The starting design is a 64-residue minibinder of two helices, set against the bacterial tRNA threonylcarbamoyladenosine biosynthesis protein TsaE.

Target: MSTKKKLNLPQEFLTSSPEETYLLAKKFVRHFLAKREASAKKRGATLICLEGELGSGKTVFVQGLADGLGVKERILSPTFVIFKKFKLAGLKGTKKEKKGLVKWENFYHFDCYRINEPAELLALGFENIIVFPGNIVCLEWPQKIKKILSGEVFWLKFEIVGKNKRKIFFSKKFF

Starting binder: EELTYDEYFLLFFAALRELKEEAKNEGLDEDSDEFDKRFAKLAKELEREFEKENRRRRRRRRRR

Here is the predicted structure of the unmutated complex.
Amino acid sequence: MSTKKKLNLPQEFLTSSPEETYLLAKKFVRHFLAKREASAKKRGATLICLEGELGSGKTVFVQGLADGLGVKERILSPTFVIFKKFKLAGLKGTKKEKKGLVKWENFYHFDCYRINEPAELLALGFENIIVFPGNIVCLEWPQKIKKILSGEVFWLKFEIVGKNKRKIFFSKKFF
Amino acid sequence: EELTYDEYFLLFFAALRELKEEAKNEGLDEDSDEFDKRFAKLAKELEREFEKENRRRRRRRRRR
Repeated sequence: MSTKKKLNLPQEFLTSSPEETYLLAKKFVRHFLAKREASAKKRGATLICLEGELGSGKTVFVQGLADGLGVKERILSPTFVIFKKFKLAGLKGTKKEKKGLVKWENFYHFDCYRINEPAELLALGFENIIVFPGNIVCLEWPQKIKKILSGEVFWLKFEIVGKNKRKIFFSKKFF
Repeated sequence: EELTYDEYFLLFFAALRELKEEAKNEGLDEDSDEFDKRFAKLAKELEREFEKENRRRRRRRRRR
């Protein structure tokens, strides 16, 4: 097996409740993304794309991500306003977070469901948002705007596989 | 020597899957501080093993 190319295969994770999906997202940001940012190259914003049908767990995942980032505001999909921005106060909650484990400044939540053309996002300043390393950006319905994505992107695919069971495929894509 | 991005990605999911099974068997709450503490410890242990594998792979790649 070619090590790096085969390591890009999707990582599948099964959840058996909305609470498990929430906690998966919280652990993903706090134990994977936060550590990766401490050792990562300076390339741009952290991009997390959520692909899946309605009710597949995307918004619950965003809620867990936001919780892991220390966002206290209520998280709802911003379908009509396209995105919401949340200012991060340095991930308060533990002394290690205060000592600079993670330096994200803003969390953006995009919902591209109603986007017809990627140019609509460009008009909102999307290019400036994704080039700033202090931004972490989560996008629902990202297939609508694939043409304007660039760099490394976490691409998550959500599948409904049972009553309360979801399957989430984590992959890295390069655009 | 640090893990590659892809190796750390795999490590995270491997550690999480393993600890969820242990927590289920022991009755440990996945939403507890103890779970997160054990996760961080397990992830560090796996990180060291992946770093050793990286050194071996780089040495093999230097062959003709």

The binder's first helix lays Tyr5, Tyr8, Phe9, Phe12 and Phe13 across a hydrophobic surface that includes target Phe13, Phe28, Phe32, Phe154 and Phe170. The second helix adds salt bridges to target Lys27 and Lys35. All structures and binding effects here come from computation, and none is measured.

Each variant is built on the incumbent, the best design so far, and compared with it. Residues belong to the binder unless marked as the target's.

## Variant 1

Problem: What happens to binding with Asp6 to Asn and Phe12 to Tyr?

Solution: Predicted binding deteriorates, and no reliable pose emerges. Asn lacks the charge for Asp6's salt bridge to target Lys172, while Tyr brings a hydroxyl near target Phe28 and Phe32. Either could be costly.

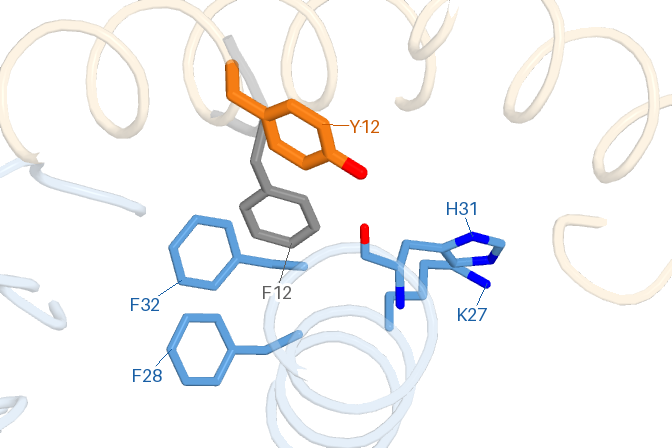
Phe12 to Tyr, overlaid on the incumbent's pose near target Phe28, His31 and Phe32, with the old side chain gray, the new orange and target residues blue. These views use one predicted model apiece and draw its polar contacts as dashes; the discussion ignores those that don't recur across predictions.

## Variant 2

Problem: With Phe13 to Leu and Asp31 to Val, variant and incumbent bind about equally. True or false?

Solution: False; predicted binding is worse. Phe13 meets target Phe13 and Phe170, and the loop residue Asp31 touches target Leu23. With the new pose uncertain, neither swap can be singled out.

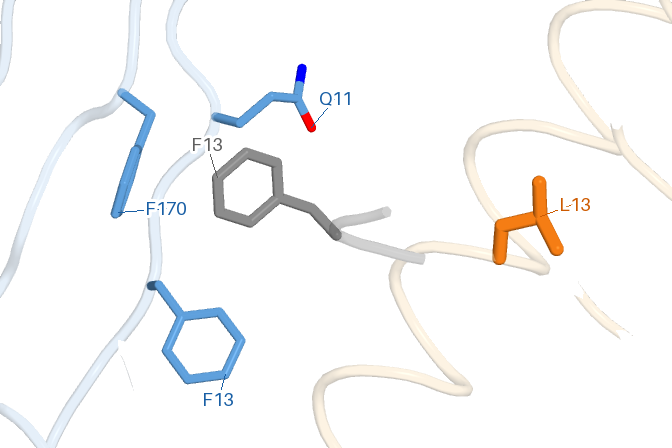
Phe13 to Leu, overlaid on the incumbent's pose near target Gln11, Phe13 and Phe170.

## Variant 3

Problem: Do Arg17 to Thr and Asp31 to Trp improve recognition?

Solution: No, predicted recognition worsens, without a dependable pose. Thr is probably too short to keep Arg17's hydrogen bond to the backbone of target Glu12, and Trp adds considerable bulk to the loop.

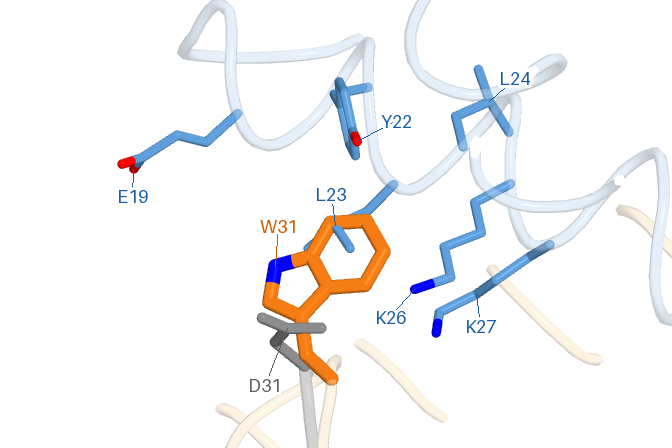
Asp31 to Trp, overlaid on the incumbent's pose near target Leu23, Lys26 and Lys27.

## Variant 4

Problem: Tighter or looser binding after Tyr5 to Met and Phe13 to Leu?

Solution: Neither, by prediction. The pose shifts, but Met5 keeps Tyr's partners, target Phe32, Arg36, Phe154 and Lys172. Leu13 leaves target Gln11 yet still meets target Phe13 and Phe170. Preserved hydrophobic packing may explain the tie.

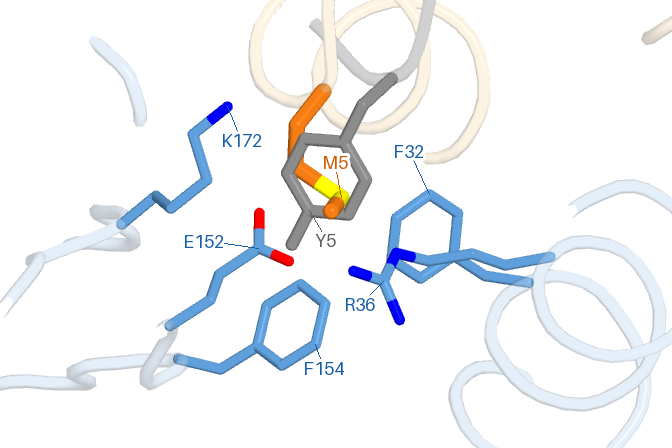
Tyr5 to Met near target Phe32, Arg36, Phe154 and Lys172.

## Variant 5

Problem: State whether Asp6 to Pro is favourable or unfavourable for binding.

Solution: Unfavourable, the model predicts, and the pose is unresolved. Pro cannot pair with target Lys172, and its ring may constrain the start of the first helix.

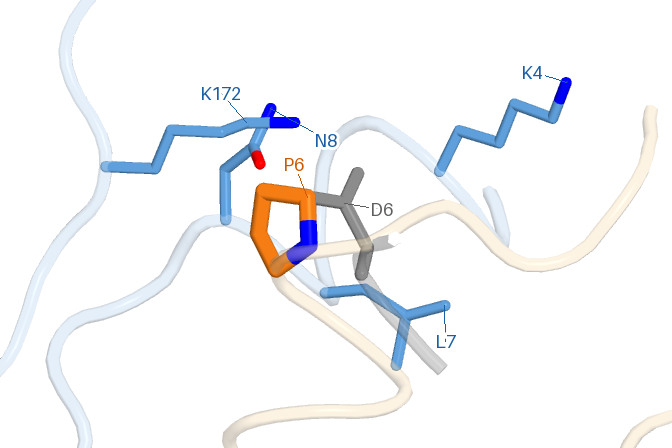
Asp6 to Pro, overlaid on the incumbent's pose near target Leu7 and Lys172.

## Variant 6

Problem: What happens to binding with Asp6 to Leu and Tyr8 to Phe?

Solution: It is expected to deteriorate. No clear pose forms, but the swaps remove two polar anchors: Asp6's charge and the Tyr8 hydroxyl that presumably hydrogen-bonds to the backbone of target His31.

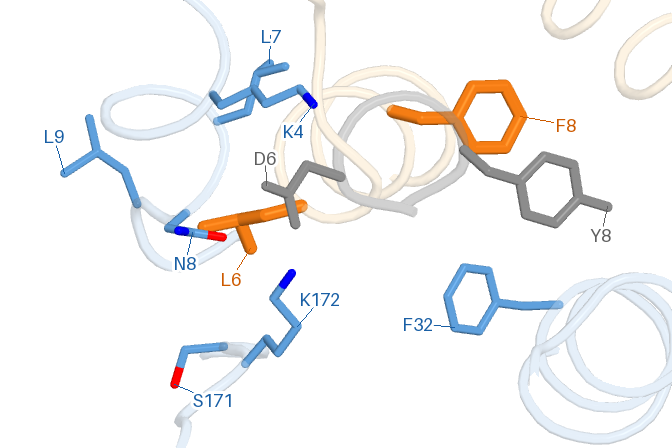
Asp6 to Leu and Tyr8 to Phe, overlaid on the incumbent's pose near target Leu7, Phe32 and Lys172.

## Variant 7

Problem: With Tyr5 to Met and Phe9 to Ile, variant and incumbent bind about equally. True or false?

Solution: True, as modelled. In a shifted pose, Met5 retains Tyr's contacts, while Ile9 holds target Phe32 but loses target Phe154 and Phe170, among others. The contacts do not explain why this costs so little.

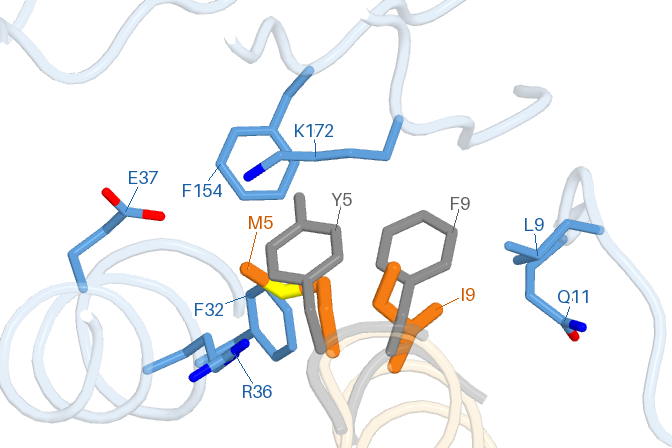
Tyr5 to Met and Phe9 to Ile near target Phe32, Arg36 and Phe154.

## Variant 8

Problem: Do Tyr5 to Arg and Tyr8 to Phe improve recognition?

Solution: No, computed recognition worsens and the pose is doubtful. Arg5 may be repelled by target Arg36 and Lys172, and position 8 again loses its hydroxyl.

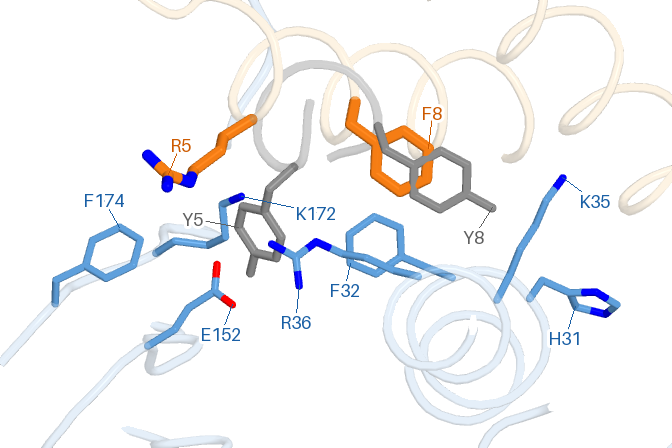
Tyr5 to Arg and Tyr8 to Phe near target Phe32, Arg36 and Lys172.

## Variant 9

Problem: Tighter or looser binding after Asp31 to Trp alone?

Solution: Looser, by prediction, with no trustworthy pose. Although Asp31 touches hydrophobic target Leu23, both Val and Trp have now appeared in weaker variants. A small acid may better suit a loop near the target's lysines.

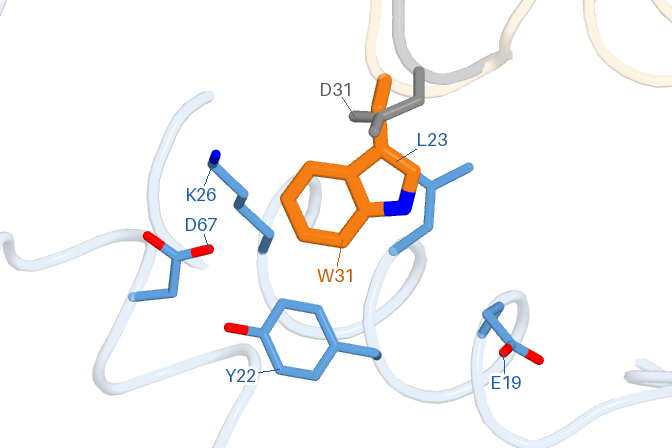
Asp31 to Trp near target Leu23 and Lys26.

## Variant 10

Problem: State whether Glu2 to Gln with Glu7 to Gln is favourable or unfavourable.

Solution: Neither; the model suggests a neutral change. Glu2 has no lasting target contact, Glu7 only grazes target Leu7, and neither Gln engages. These charges seem to matter little.

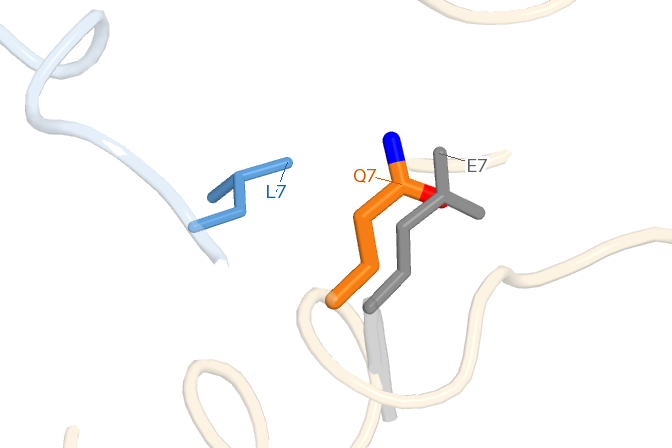
Glu7 to Gln near target Leu7.

## Variant 11

Problem: What happens to binding with Leu3 to Tyr and Phe39 to Trp?

Solution: Predicted binding deteriorates, leaving the pose unclear. Leu3 has no stable partner, whereas Phe39 rests against target His31 from the second helix. Trp might crowd that spot, though it is not tested alone.

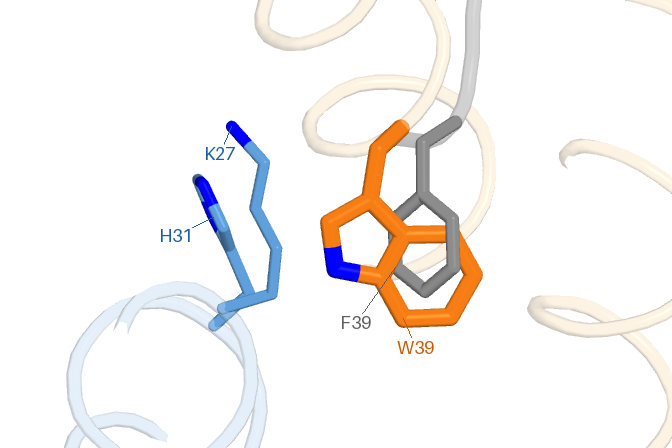
Phe39 to Trp near target Lys27 and His31.

## Variant 12

Problem: With Ala40 to Glu and Glu53 to Gln, variant and incumbent bind about equally. True or false?

Solution: False; the variant is predicted to bind better and becomes the incumbent. Ala40 had no steady partner, but Glu40 hydrogen-bonds to target His31 and takes over from Glu47 in pairing with target Lys35. An acid suits this basic patch. Position 53 stays clear of the target, though the swaps are not tested separately.

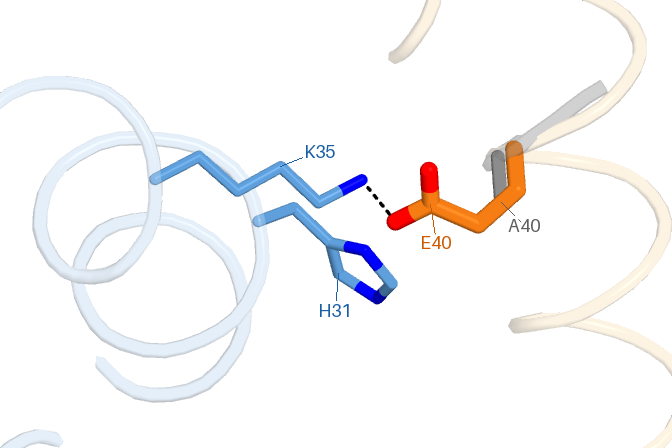
Ala40 to Glu near target His31 and Lys35.

## Variant 13

Problem: Does Tyr5 to Met alone improve recognition?

Solution: Yes, predicted recognition improves, and Met5 is carried forward. Of Tyr's partners it keeps only target Arg36, while Leu10 now lies against target Gln11. These contacts do not readily explain the gain; a flexible side chain may let the helix settle.

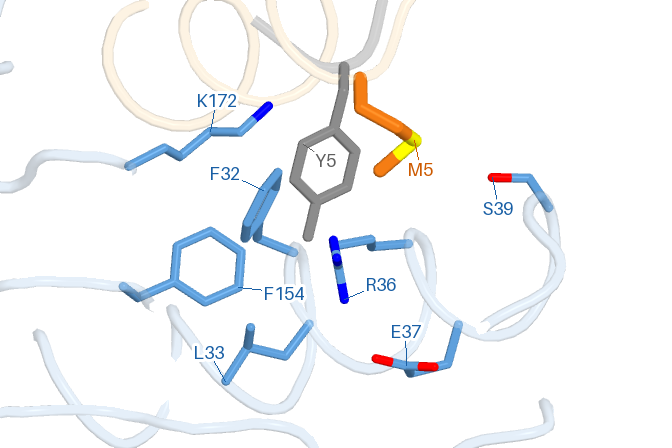
Tyr5 to Met near target Phe32, Arg36 and Phe154.

## Variant 14

Problem: Tighter or looser binding after Tyr8 to Ala and Glu30 to Pro?

Solution: Neither, as computed. Tyr8, by now resting on target Lys35, gives way to an Ala that just brushes target Phe32. Pro30 keeps the loop's backbone hydrogen bond to target Lys27 and adds contact with target Leu23. The effects may cancel, or both may be small.

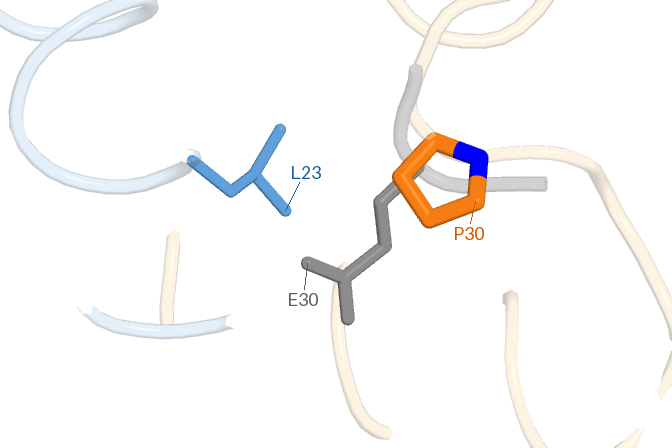
Glu30 to Pro near target Leu23.

## Variant 15

Problem: State whether Met5 to Leu with Phe13 to Thr is favourable or unfavourable.

Solution: Strongly unfavourable in the model, with no convincing pose. Small, polar Thr is probably a poor partner for target Phe13 and Phe170, where Leu seemed tolerable in variant 4. Branched Leu5 may also fit less well beside target Arg36.

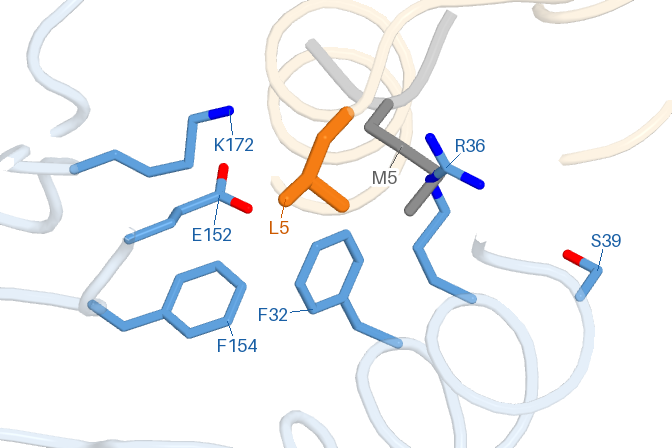
Met5 to Leu near target Phe32, Arg36 and Phe154.

## Variant 16

Problem: What happens to binding with Tyr8 to Arg and Leu10 to Ala?

Solution: Predicted binding improves, and both swaps enter the incumbent. Position 8 trades packing on target Lys35 for a glancing contact with target Phe32. Ala10 only skims target Leu7 and Gln11, which Leu pressed against. Thinner contacts leave the gain unexplained.

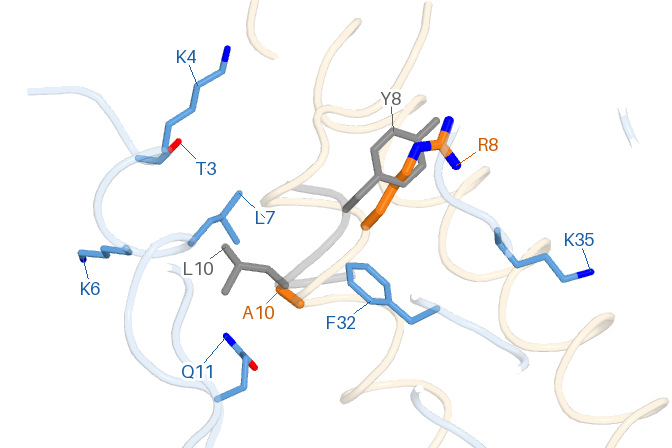
Tyr8 to Arg and Leu10 to Ala near target Leu7, Gln11, Phe32 and Lys35.

## Variant 17

Problem: With Leu16 to Phe, variant and incumbent bind about equally. True or false?

Solution: False; predicted binding is worse. Phe16 keeps target Phe13 and Lys27 and adds target Leu24, while Asp36 pairs with target Arg30. However, binder Phe13 loses target Phe28, so in this pose the larger ring may disturb its neighbour.

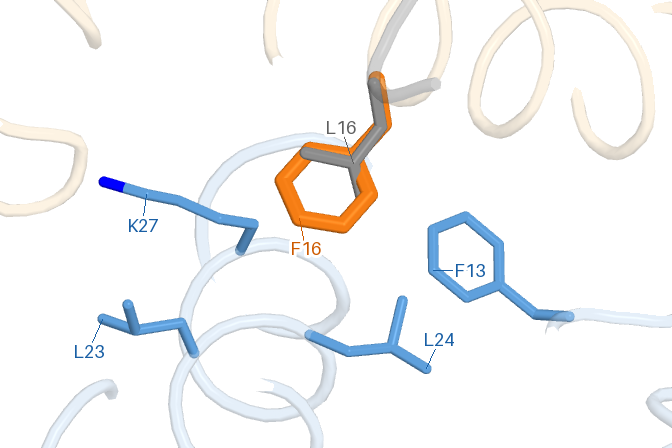
Leu16 to Phe near target Phe13, Leu24 and Lys27.

## Variant 18

Problem: Do Arg8 to Ala and Leu16 to Phe improve recognition?

Solution: Yes, predicted recognition improves greatly, and both swaps are kept. The pose shifts. Ala8 sits against target Phe32 and Arg36, where Arg made little contact. Phe16 leaves target Phe13 to lie along target Glu20, Leu23, Leu24 and Lys27. Met5 gains target Phe170 and Lys172, while Asp6 loses its salt bridge. Since Phe16 alone fared worse, a small residue at position 8 may allow a seating that accommodates the ring.

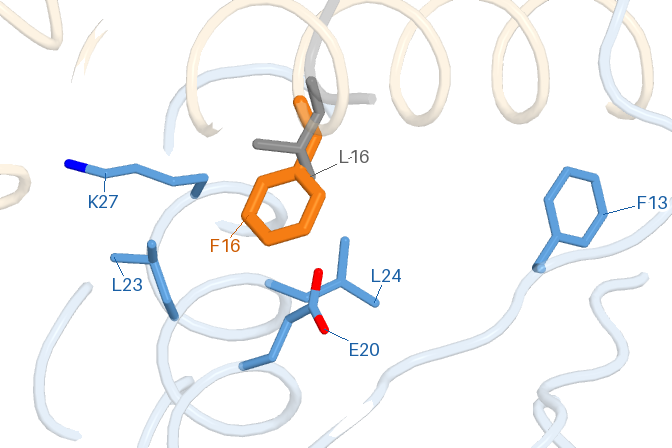
Leu16 to Phe near target Glu20, Leu23, Leu24 and Lys27.

## Variant 19

Problem: Tighter or looser binding after Asp6 to Pro and Lys52 to Glu?

Solution: Much looser, by prediction. Asp6 only grazed the target, whereas Pro6 meets target Phe154, Phe170, Phe174 and Phe175. Yet Met5 loses target Phe170 and Lys172, and Phe9 loses target Phe32, both finding other partners. Position 52 stays out of contact. Pro, unfavourable in variant 5 too, may misalign the helix.

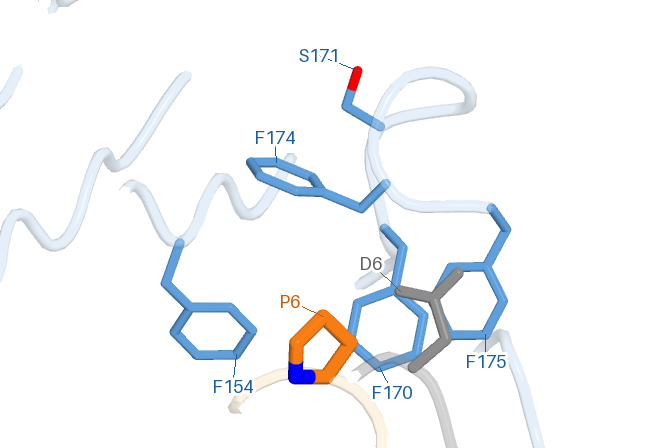
Asp6 to Pro near target Phe154, Phe170, Phe174 and Phe175.

## The resulting design

Variant 18 is the overall best, with a confidently modelled interface and far better predicted binding than the start. It carries Tyr5 to Met, Tyr8 to Ala, Leu10 to Ala, Leu16 to Phe, Ala40 to Glu and Glu53 to Gln.

Final binder: EELTMDEAFALFFAAFRELKEEAKNEGLDEDSDEFDKRFEKLAKELEREFEKQNRRRRRRRRRR

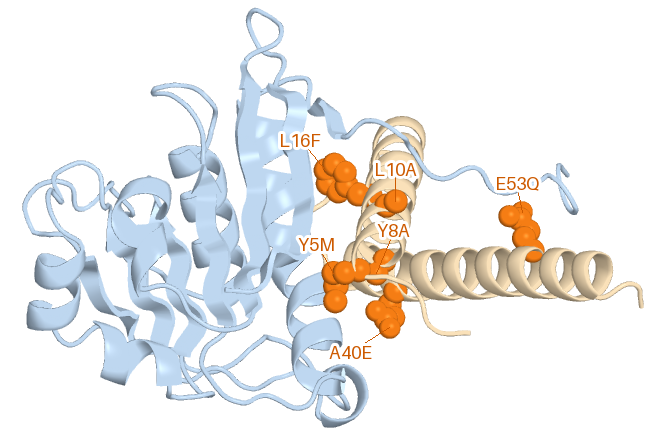
The whole final complex, with the target pale blue, the binder pale orange and side chains that differ from the start as orange spheres.

## What TsaE wants from a binder

The predictions favour a hydrophobic face on the first helix: flexible Met5, then Phe9, Phe12 and Phe13, covering target Phe13, Leu24, Phe28, Phe32 and Phe170. They favour small residues at positions 8 and 10, with Phe16 helping only alongside Ala8.

Around this core, they favour acids facing the target's lysines: Asp31 to target Lys26, Asp36 to target Lys27 and Glu40 to target Lys35.

They argue against Pro at position 6 and Trp at 31. Judging only from paired swaps, they also discourage Arg at 5, added polarity at 12 or 13, and extra bulk at 39. More contacts do not ensure better predicted binding, so each swap is best judged by how the whole helix sits.